Side-chain replacements in a nanobody against a YCII-related protein

The target was a YCII-related domain-containing protein from Pseudomonadota.

Target sequence: MPVWADYKKQAEERGSLACEMFAVISTPVEPPEKLREVLPDHLKYQSELEKEGKLVMAGPLSDLSGTQMEGVGLIIYRASTLEQATQMANMDPMHSSGTRSYTIQRWLVNEGSFQIDIKFAAQRVSI

Starting nanobody, numbered sequentially along the chain: DVQLQASGGGSVQAGGSLRLSCVASQNVSSFPALGWYRQVPGSQRERVALILNGRPLYAGSVEGRFTISRDNAKNSIYLQMNNLKPEDSAVYYCRATNINQYWGQGTQVTVSS

Predicted starting complex, target first:
Amino acid sequence: MPVWADYKKQAEERGSLACEMFAVISTPVEPPEKLREVLPDHLKYQSELEKEGKLVMAGPLSDLSGTQMEGVGLIIYRASTLEQATQMANMDPMHSSGTRSYTIQRWLVNEGSFQIDIKFAAQRVSI
Amino acid sequence: DVQLQASGGGSVQAGGSLRLSCVASQNVSSFPALGWYRQVPGSQRERVALILNGRPLYAGSVEGRFTISRDNAKNSIYLQMNNLKPEDSAVYYCRATNINQYWGQGTQVTVSS
Repeated sequence: MPVWADYKKQAEERGSLACEMFAVISTPVEPPEKLREVLPDHLKYQSELEKEGKLVMAGPLSDLSGTQMEGVGLIIYRASTLEQATQMANMDPMHSSGTRSYTIQRWLVNEGSFQIDIKFAAQRVSI
Repeated sequence: DVQLQASGGGSVQAGGSLRLSCVASQNVSSFPALGWYRQVPGSQRERVALILNGRPLYAGSVEGRFTISRDNAKNSIYLQMNNLKPEDSAVYYCRATNINQYWGQGTQVTVSS
């Protein structure tokens, strides 16, 4: 199994983006009514991280069938180190209150694209 | 570096009361999440009561019987436990969270029938 740093260096040398982000899988450990009690604090925290450029994206995952909501969320952070990203996850009210548990991993983004539509006269940005 | 010292545990008969205290080495107002967990041997720690951004949250099993409070002047949080039941017997831990998580030493609560 290669060391992470060596793999990242190889990806950079191959011309991949090799941009490190941090993937959080957040899972409820309390019933839905307890989750709802913390949700406003969580959304405020996410908004603050978004304003600071630290929250790349976040949202719920479906179950494996794709037809049900099971409460699991995916959160992607922009951070300098795994330690910083872990501190960000700890400060999420869902995690700090013990309402959800999480795992966190480094995610090496090598390829991908965004499409952004900007309409000048209408002054609209869409994705 | 944050230190938390929990105290106030002991033995009490069912229906009795105990008050747990936790003294922090920093202002308790600086922690978004402050509270109490408990653990019986062989189980994971479970949340009992928490102050989250000034709002108390309780486990269903203790709601109406336990009250969490904060005294900023004494740098302390408290857990008033009334109408205690044998199933409340556990080691109780205080926890404070900011960018890090901090745990106090446990204090044993034993409720006899």

All structures and changes in binding described here were predicted by computation, and none was measured.

Step 1. With Pro32→Arg/Leu52→Phe, the binder was expected to bind more tightly than the starting design. In CDR1, Pro32 had only grazed target Met91, whereas arginine hydrogen-bonded to that residue's backbone and lay against both it and target Ser96. In CDR2, phenylalanine kept the leucine's contacts with target Asp41, Pro93 and Ser97 but lost Val38. Elsewhere, binder Arg95 gained a hydrogen bond to the backbone of target His95, and binder Asn53 lost one to target Asp41. This step alone could not apportion the credit, and both replacements entered the working design.

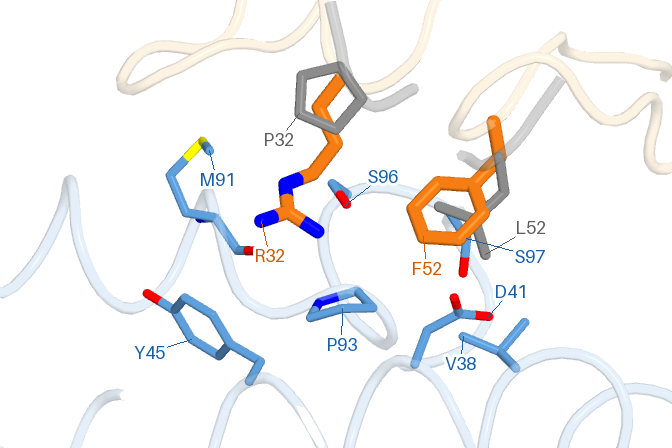
Pro32→Arg/Leu52→Phe, with old side chains in gray, new ones in orange, and target residues including Val38, Asp41, Met91 and Ser96 in blue. Only one of the repeated predictions is pictured each time, with dashes for its possible hydrogen bonds; some don't hold up in repeat predictions, and the text doesn't count them.

Step 2. Compared with the working design, Ile99→Glu was predicted to bind better. Both side chains at this CDR3 position rested against target Gln87 and Met91, with a backbone hydrogen bond to target Asn90, so the local contacts did not explain the gain. Elsewhere, a salt bridge appeared between binder Arg47, in the framework, and target Glu30. Glu99 was carried forward.

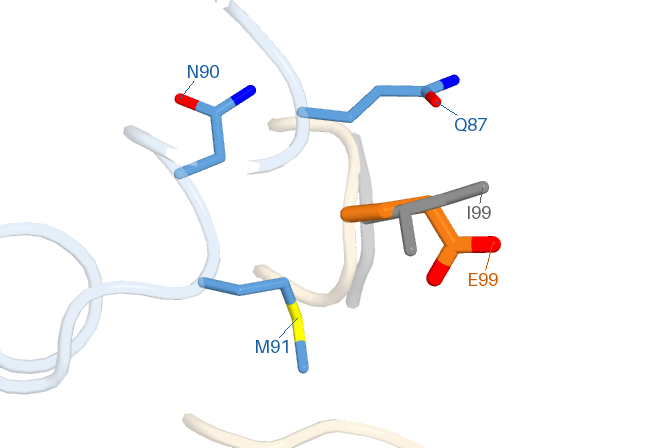
Ile99→Glu beside target Gln87, Asn90 and Met91.

Step 3. In the presence of Leu50→Arg, modelled binding appeared greatly diminished. Leu50, in CDR2, had sat against target Ser97, but the variant could not be placed reliably on the target. A long, charged side chain may have been hard to accommodate where a compact hydrocarbon had fitted. Leucine was retained.

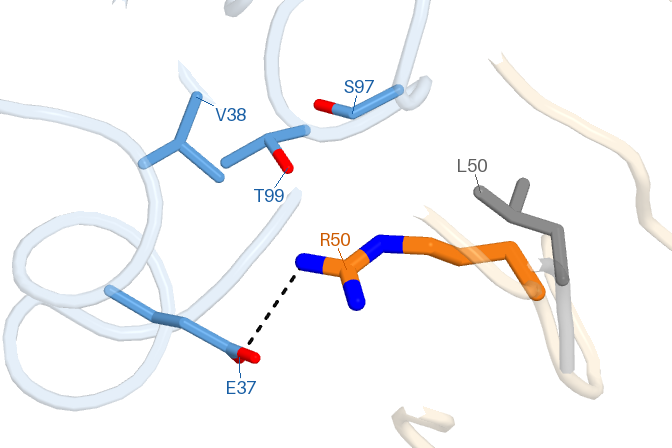
Leu50→Arg with target Glu37, Val38, Ser97 and Thr99.

Step 4. The Leu57→Arg variant was predicted to bind far less avidly than the working design. Leu57, also in CDR2, had made only glancing contact with target Glu37, Val38 and Ser97. Although arginine could in principle pair with the glutamate, no dependable binding arrangement emerged to support that idea. The replacement was discarded.

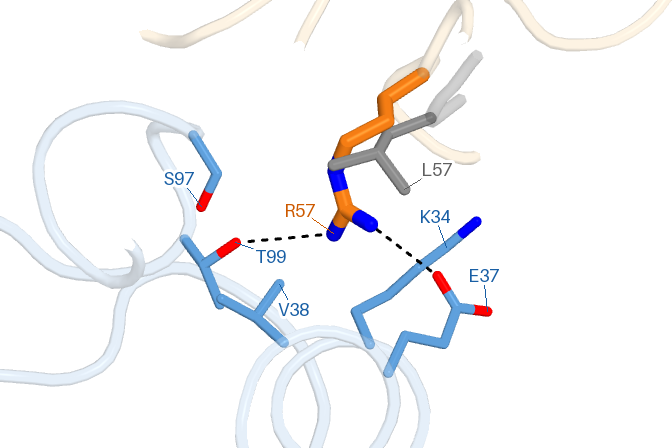
Leu57→Arg near target Lys34, Glu37, Val38 and Ser97.

Step 5. Given Leu57→Phe, the variant was expected to fall far short of the working design. Phenylalanine preserved the hydrophobic character beside target Glu37, Val38 and Ser97, yet the binder's placement again became uncertain. Together with step 4, this suggested a limit on size or shape, since a charged and an aromatic side chain, both larger than leucine, fared poorly. Leu57 stayed.

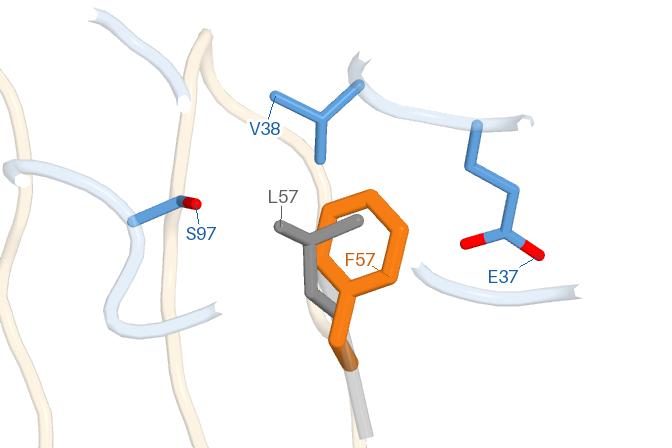
Leu57→Phe beside target Glu37, Val38 and Ser97.

Step 6. Predicted affinity following Arg32→Pro/Glu99→Tyr turned out lower. The restored proline still touched target Met91 but lacked the arginine's hydrogen bond to it and its contact with target Ser96, which binder Ala33 now met. Tyr99 reproduced the glutamate's contacts. The missing hydrogen bond was a plausible cause, although a cost from the tyrosine could not be excluded. Neither replacement was kept.

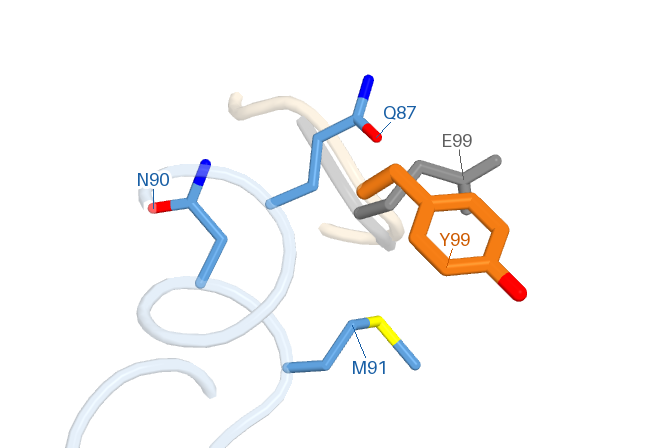
Glu99→Tyr with target Gln87, Asn90 and Met91.

Step 7. With Arg32→Tyr, the binder was expected to bind much less tightly. The variant gave no trustworthy complex from which to read new contacts. Arginine had offered a flexible chain to lie along target Met91 and Ser96 and a donor for the Met91 backbone, a combination that a rigid ring presumably could not reproduce. Arg32 remained.

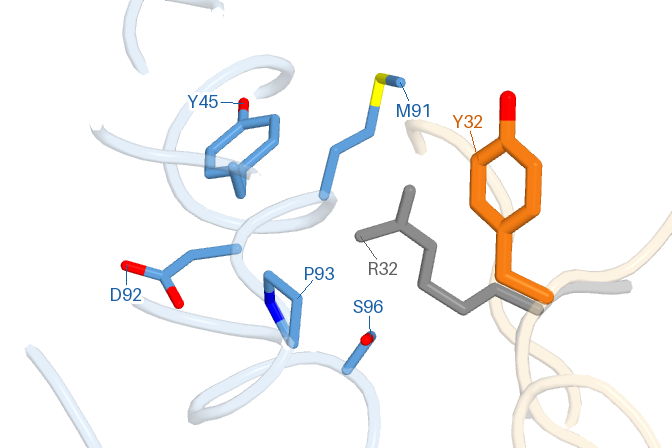
Arg32→Tyr among target Tyr45, Met91, Asp92, Pro93 and Ser96.

Step 8. Against the working design, Arg32→Leu/Arg95→Leu was computed to bind far worse. Leu32 still touched target Met91 and Ser96, but its side chain could not donate a hydrogen bond. In CDR3, Arg95 had bonded to the backbone of target His95 and Ser96, whereas Leu95 found no lasting partner. Hydrogen bonds from binder Arg47 to target Thr99 and from binder Gln101 to target Asn90 also disappeared. Nonpolar contact apparently could not substitute for these polar links, though the share of each replacement was unknown. Both were dropped.

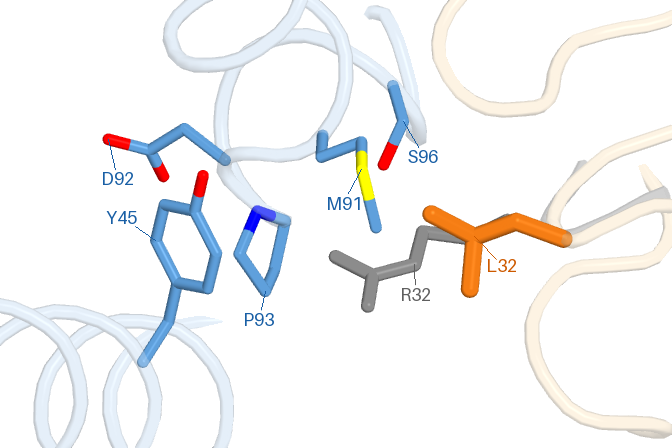
Arg32→Leu among target Tyr45, Met91, Asp92, Pro93 and Ser96.

Step 9. In the presence of Gln101→Ser, predicted binding appeared sharply diminished. Gln101, in CDR3, had both leaned on target Asn90 and hydrogen-bonded to it. Serine is also polar but may have been too short to span the gap; the modelled complex was too uncertain to confirm this. Glutamine was retained.

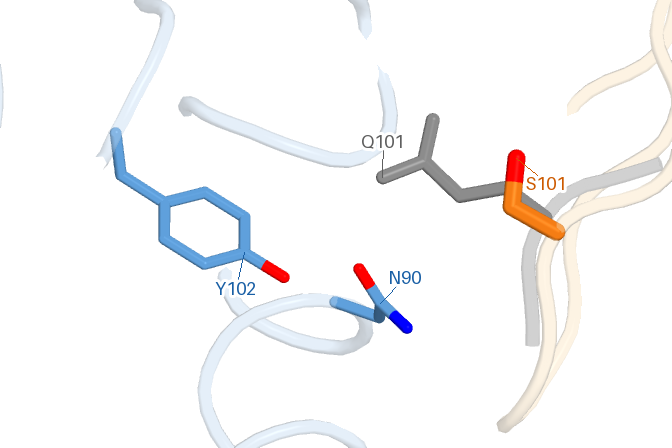
Gln101→Ser with target Asn90 and Tyr102.

Step 10. The Arg55→Glu/Arg95→Leu variant was predicted to bind much less avidly than the working design. Arg55, in CDR2, had formed a salt bridge with target Asp41 and a hydrogen bond to the backbone of target Glu37. Glutamate would probably be repelled by this acidic patch, while leucine could not make the hydrogen bonds of binder Arg95. The variant had no convincing placement, and the two effects could not be separated. The pair was rejected.

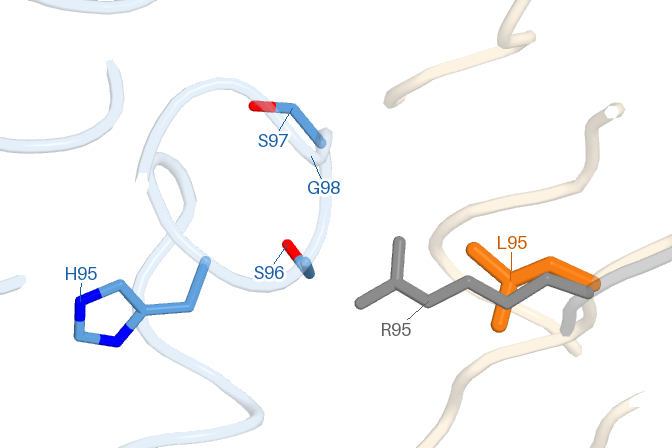
Arg95→Leu, with the variant laid onto the earlier design's pose, beside target His95, Ser96, Ser97 and Gly98.

Step 11. Given Arg55→Lys, the variant was expected to fall short of the working design. Lysine conserved the positive charge, yet it held neither the salt bridge to target Asp41 nor the bond to the Glu37 backbone. Charge alone therefore seemed insufficient, and the reach and multiple donors of arginine's guanidinium group probably mattered. Arg55 stayed.

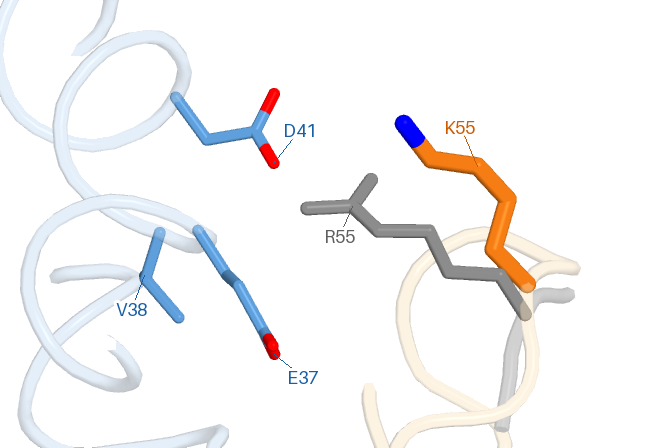
Arg55→Lys beside target Glu37, Val38 and Asp41.

Step 12. Computed affinity following Leu34→Ile/Asn100→Tyr turned out higher. Binder position 34, in CDR1, had no persistent contact with the target before or after. In CDR3, Asn100 had only brushed target Gln87 and Asn90, whereas the longer tyrosine hydrogen-bonded to Glu83 and Gln87 on a target helix. Binder Thr97 lost its contact with target Ser96. The new bonds offered the likelier explanation, but an indirect effect of Ile34 remained possible. Both replacements joined the working design.

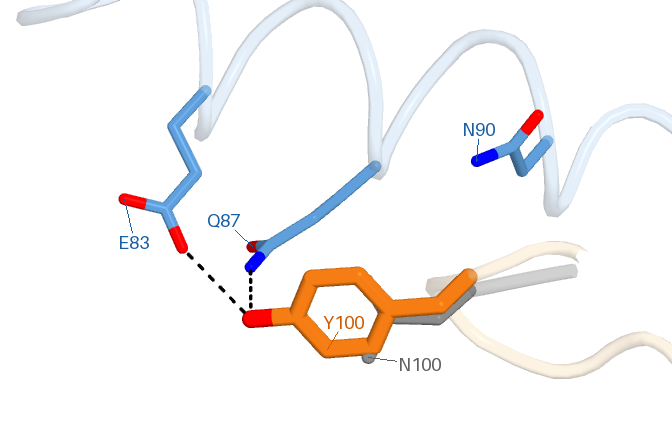
Asn100→Tyr with target Glu83, Gln87 and Asn90.

Step 13. With Leu50→Gly/Glu99→Asp, the binder was expected to bind less tightly. Glycine, having no side chain, gave up the contact with target Ser97. The shorter aspartate retained target Gln87 and the backbone bond to Asn90 but no longer reached Met91. Either loss of packing could have contributed, and neither replacement was adopted.

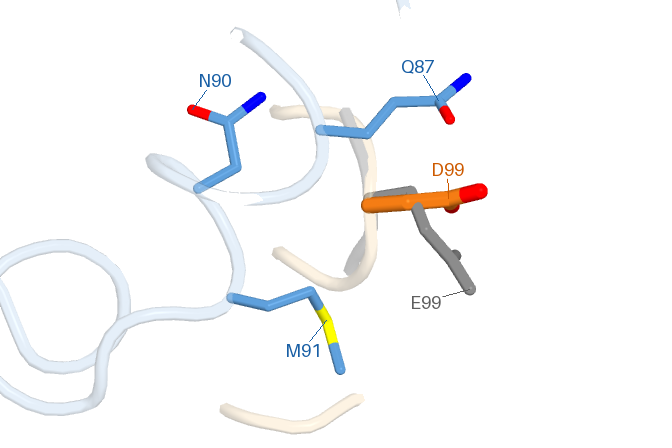
Glu99→Asp beside target Gln87, Asn90 and Met91.

Step 14. Relative to the working design, Phe52→Leu was predicted to bind better. The original leucine regained target Val38 while keeping Asp41, Pro93 and Ser97. Binder Ala33 and Thr97 settled against target Ser96, and binder Tyr100 against target Gln87. In exchange, binder Arg47 lost its salt bridge to target Glu30 and its contact with Gly98, and binder Arg95 lost its bond to target His95. The smaller, branched side chain apparently fitted better, which suggested that Arg32 had supplied the gain in step 1. Leu52 was carried forward.

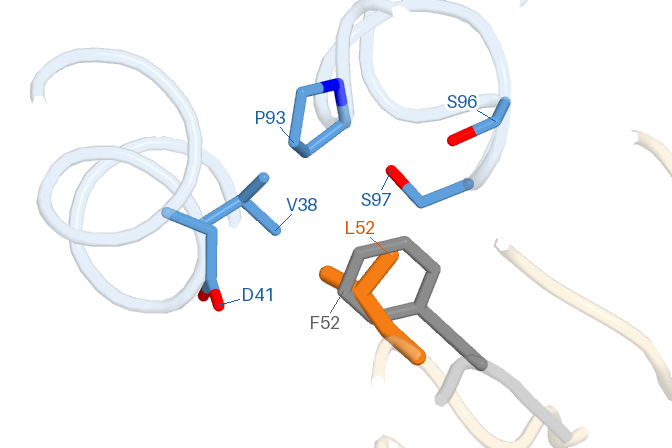
Phe52→Leu among target Val38, Asp41, Pro93, Ser96 and Ser97.

Step 15. In the presence of Asn53→Arg/Ala59→Leu, modelled binding appeared severely diminished. In CDR2 of the working design, Asn53 hydrogen-bonded to target Asp41, and Ala59 scarcely reached target Lys34. Both replacements added bulk and may have crowded the interface, but without a credible complex neither could be singled out. Both were set aside.

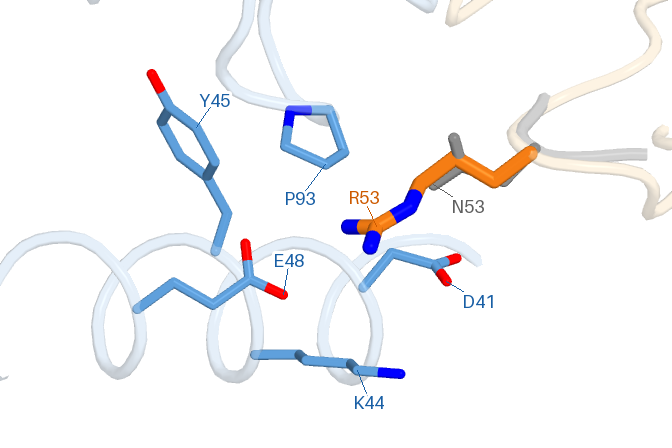
Asn53→Arg near target Asp41, Lys44, Tyr45 and Glu48.

Step 16. The Glu99→Ile variant was predicted to bind less avidly than the working design. Isoleucine made the same contacts with target Gln87, Asn90 and Met91, although neighbouring binder Tyr100 no longer rested against Gln87. The result agreed with step 2, and again the contacts of position 99 itself did not explain the preference. Glutamate was retained.

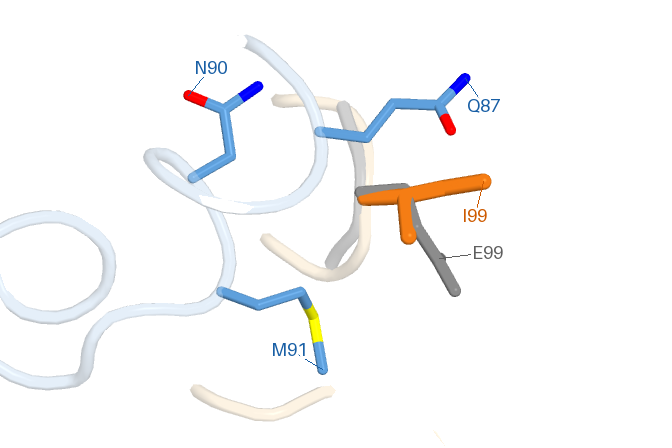
Glu99→Ile beside target Gln87, Asn90 and Met91.

The best design overall was that of step 14, which differed from the start by Pro32→Arg/Leu34→Ile/Ile99→Glu/Asn100→Tyr. It was predicted to bind far better than the starting nanobody, with moderate confidence in the modelled interface.

Final sequence: DVQLQASGGGSVQAGGSLRLSCVASQNVSSFRAIGWYRQVPGSQRERVALILNGRPLYAGSVEGRFTISRDNAKNSIYLQMNNLKPEDSAVYYCRATNEYQYWGQGTQVTVSS

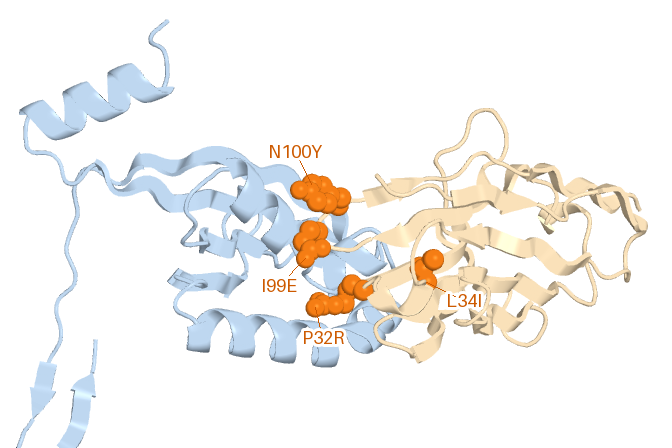
The whole final complex, with the target in pale blue, the binder in pale orange, and side chains that differ from the start as orange spheres.

For this target, the predictions favored arginines that donated hydrogen bonds to its backbone: binder Arg32 to target Met91, Arg95 to target Ser96, and Arg55 to target Glu37, the last with a salt bridge to Asp41. Arg95 was changed only in pairs, and binder Arg47, which bonded to target Ser97 and Thr99, was never varied. Along the target's Glu83 to Met91 stretch, they favored long polar side chains in CDR3, namely Glu99, Gln101 and Tyr100, the last tested only together with Ile34. In CDR2, they favored leucines at 50, 52 and 57 against the surface around target Glu37, Val38, Pro93 and Ser97, with binder Asn53 bonded to target Asp41. They argued against enlarging those leucines, shortening side chains that reached the target, or exchanging the tested arginines, even for lysine at position 55.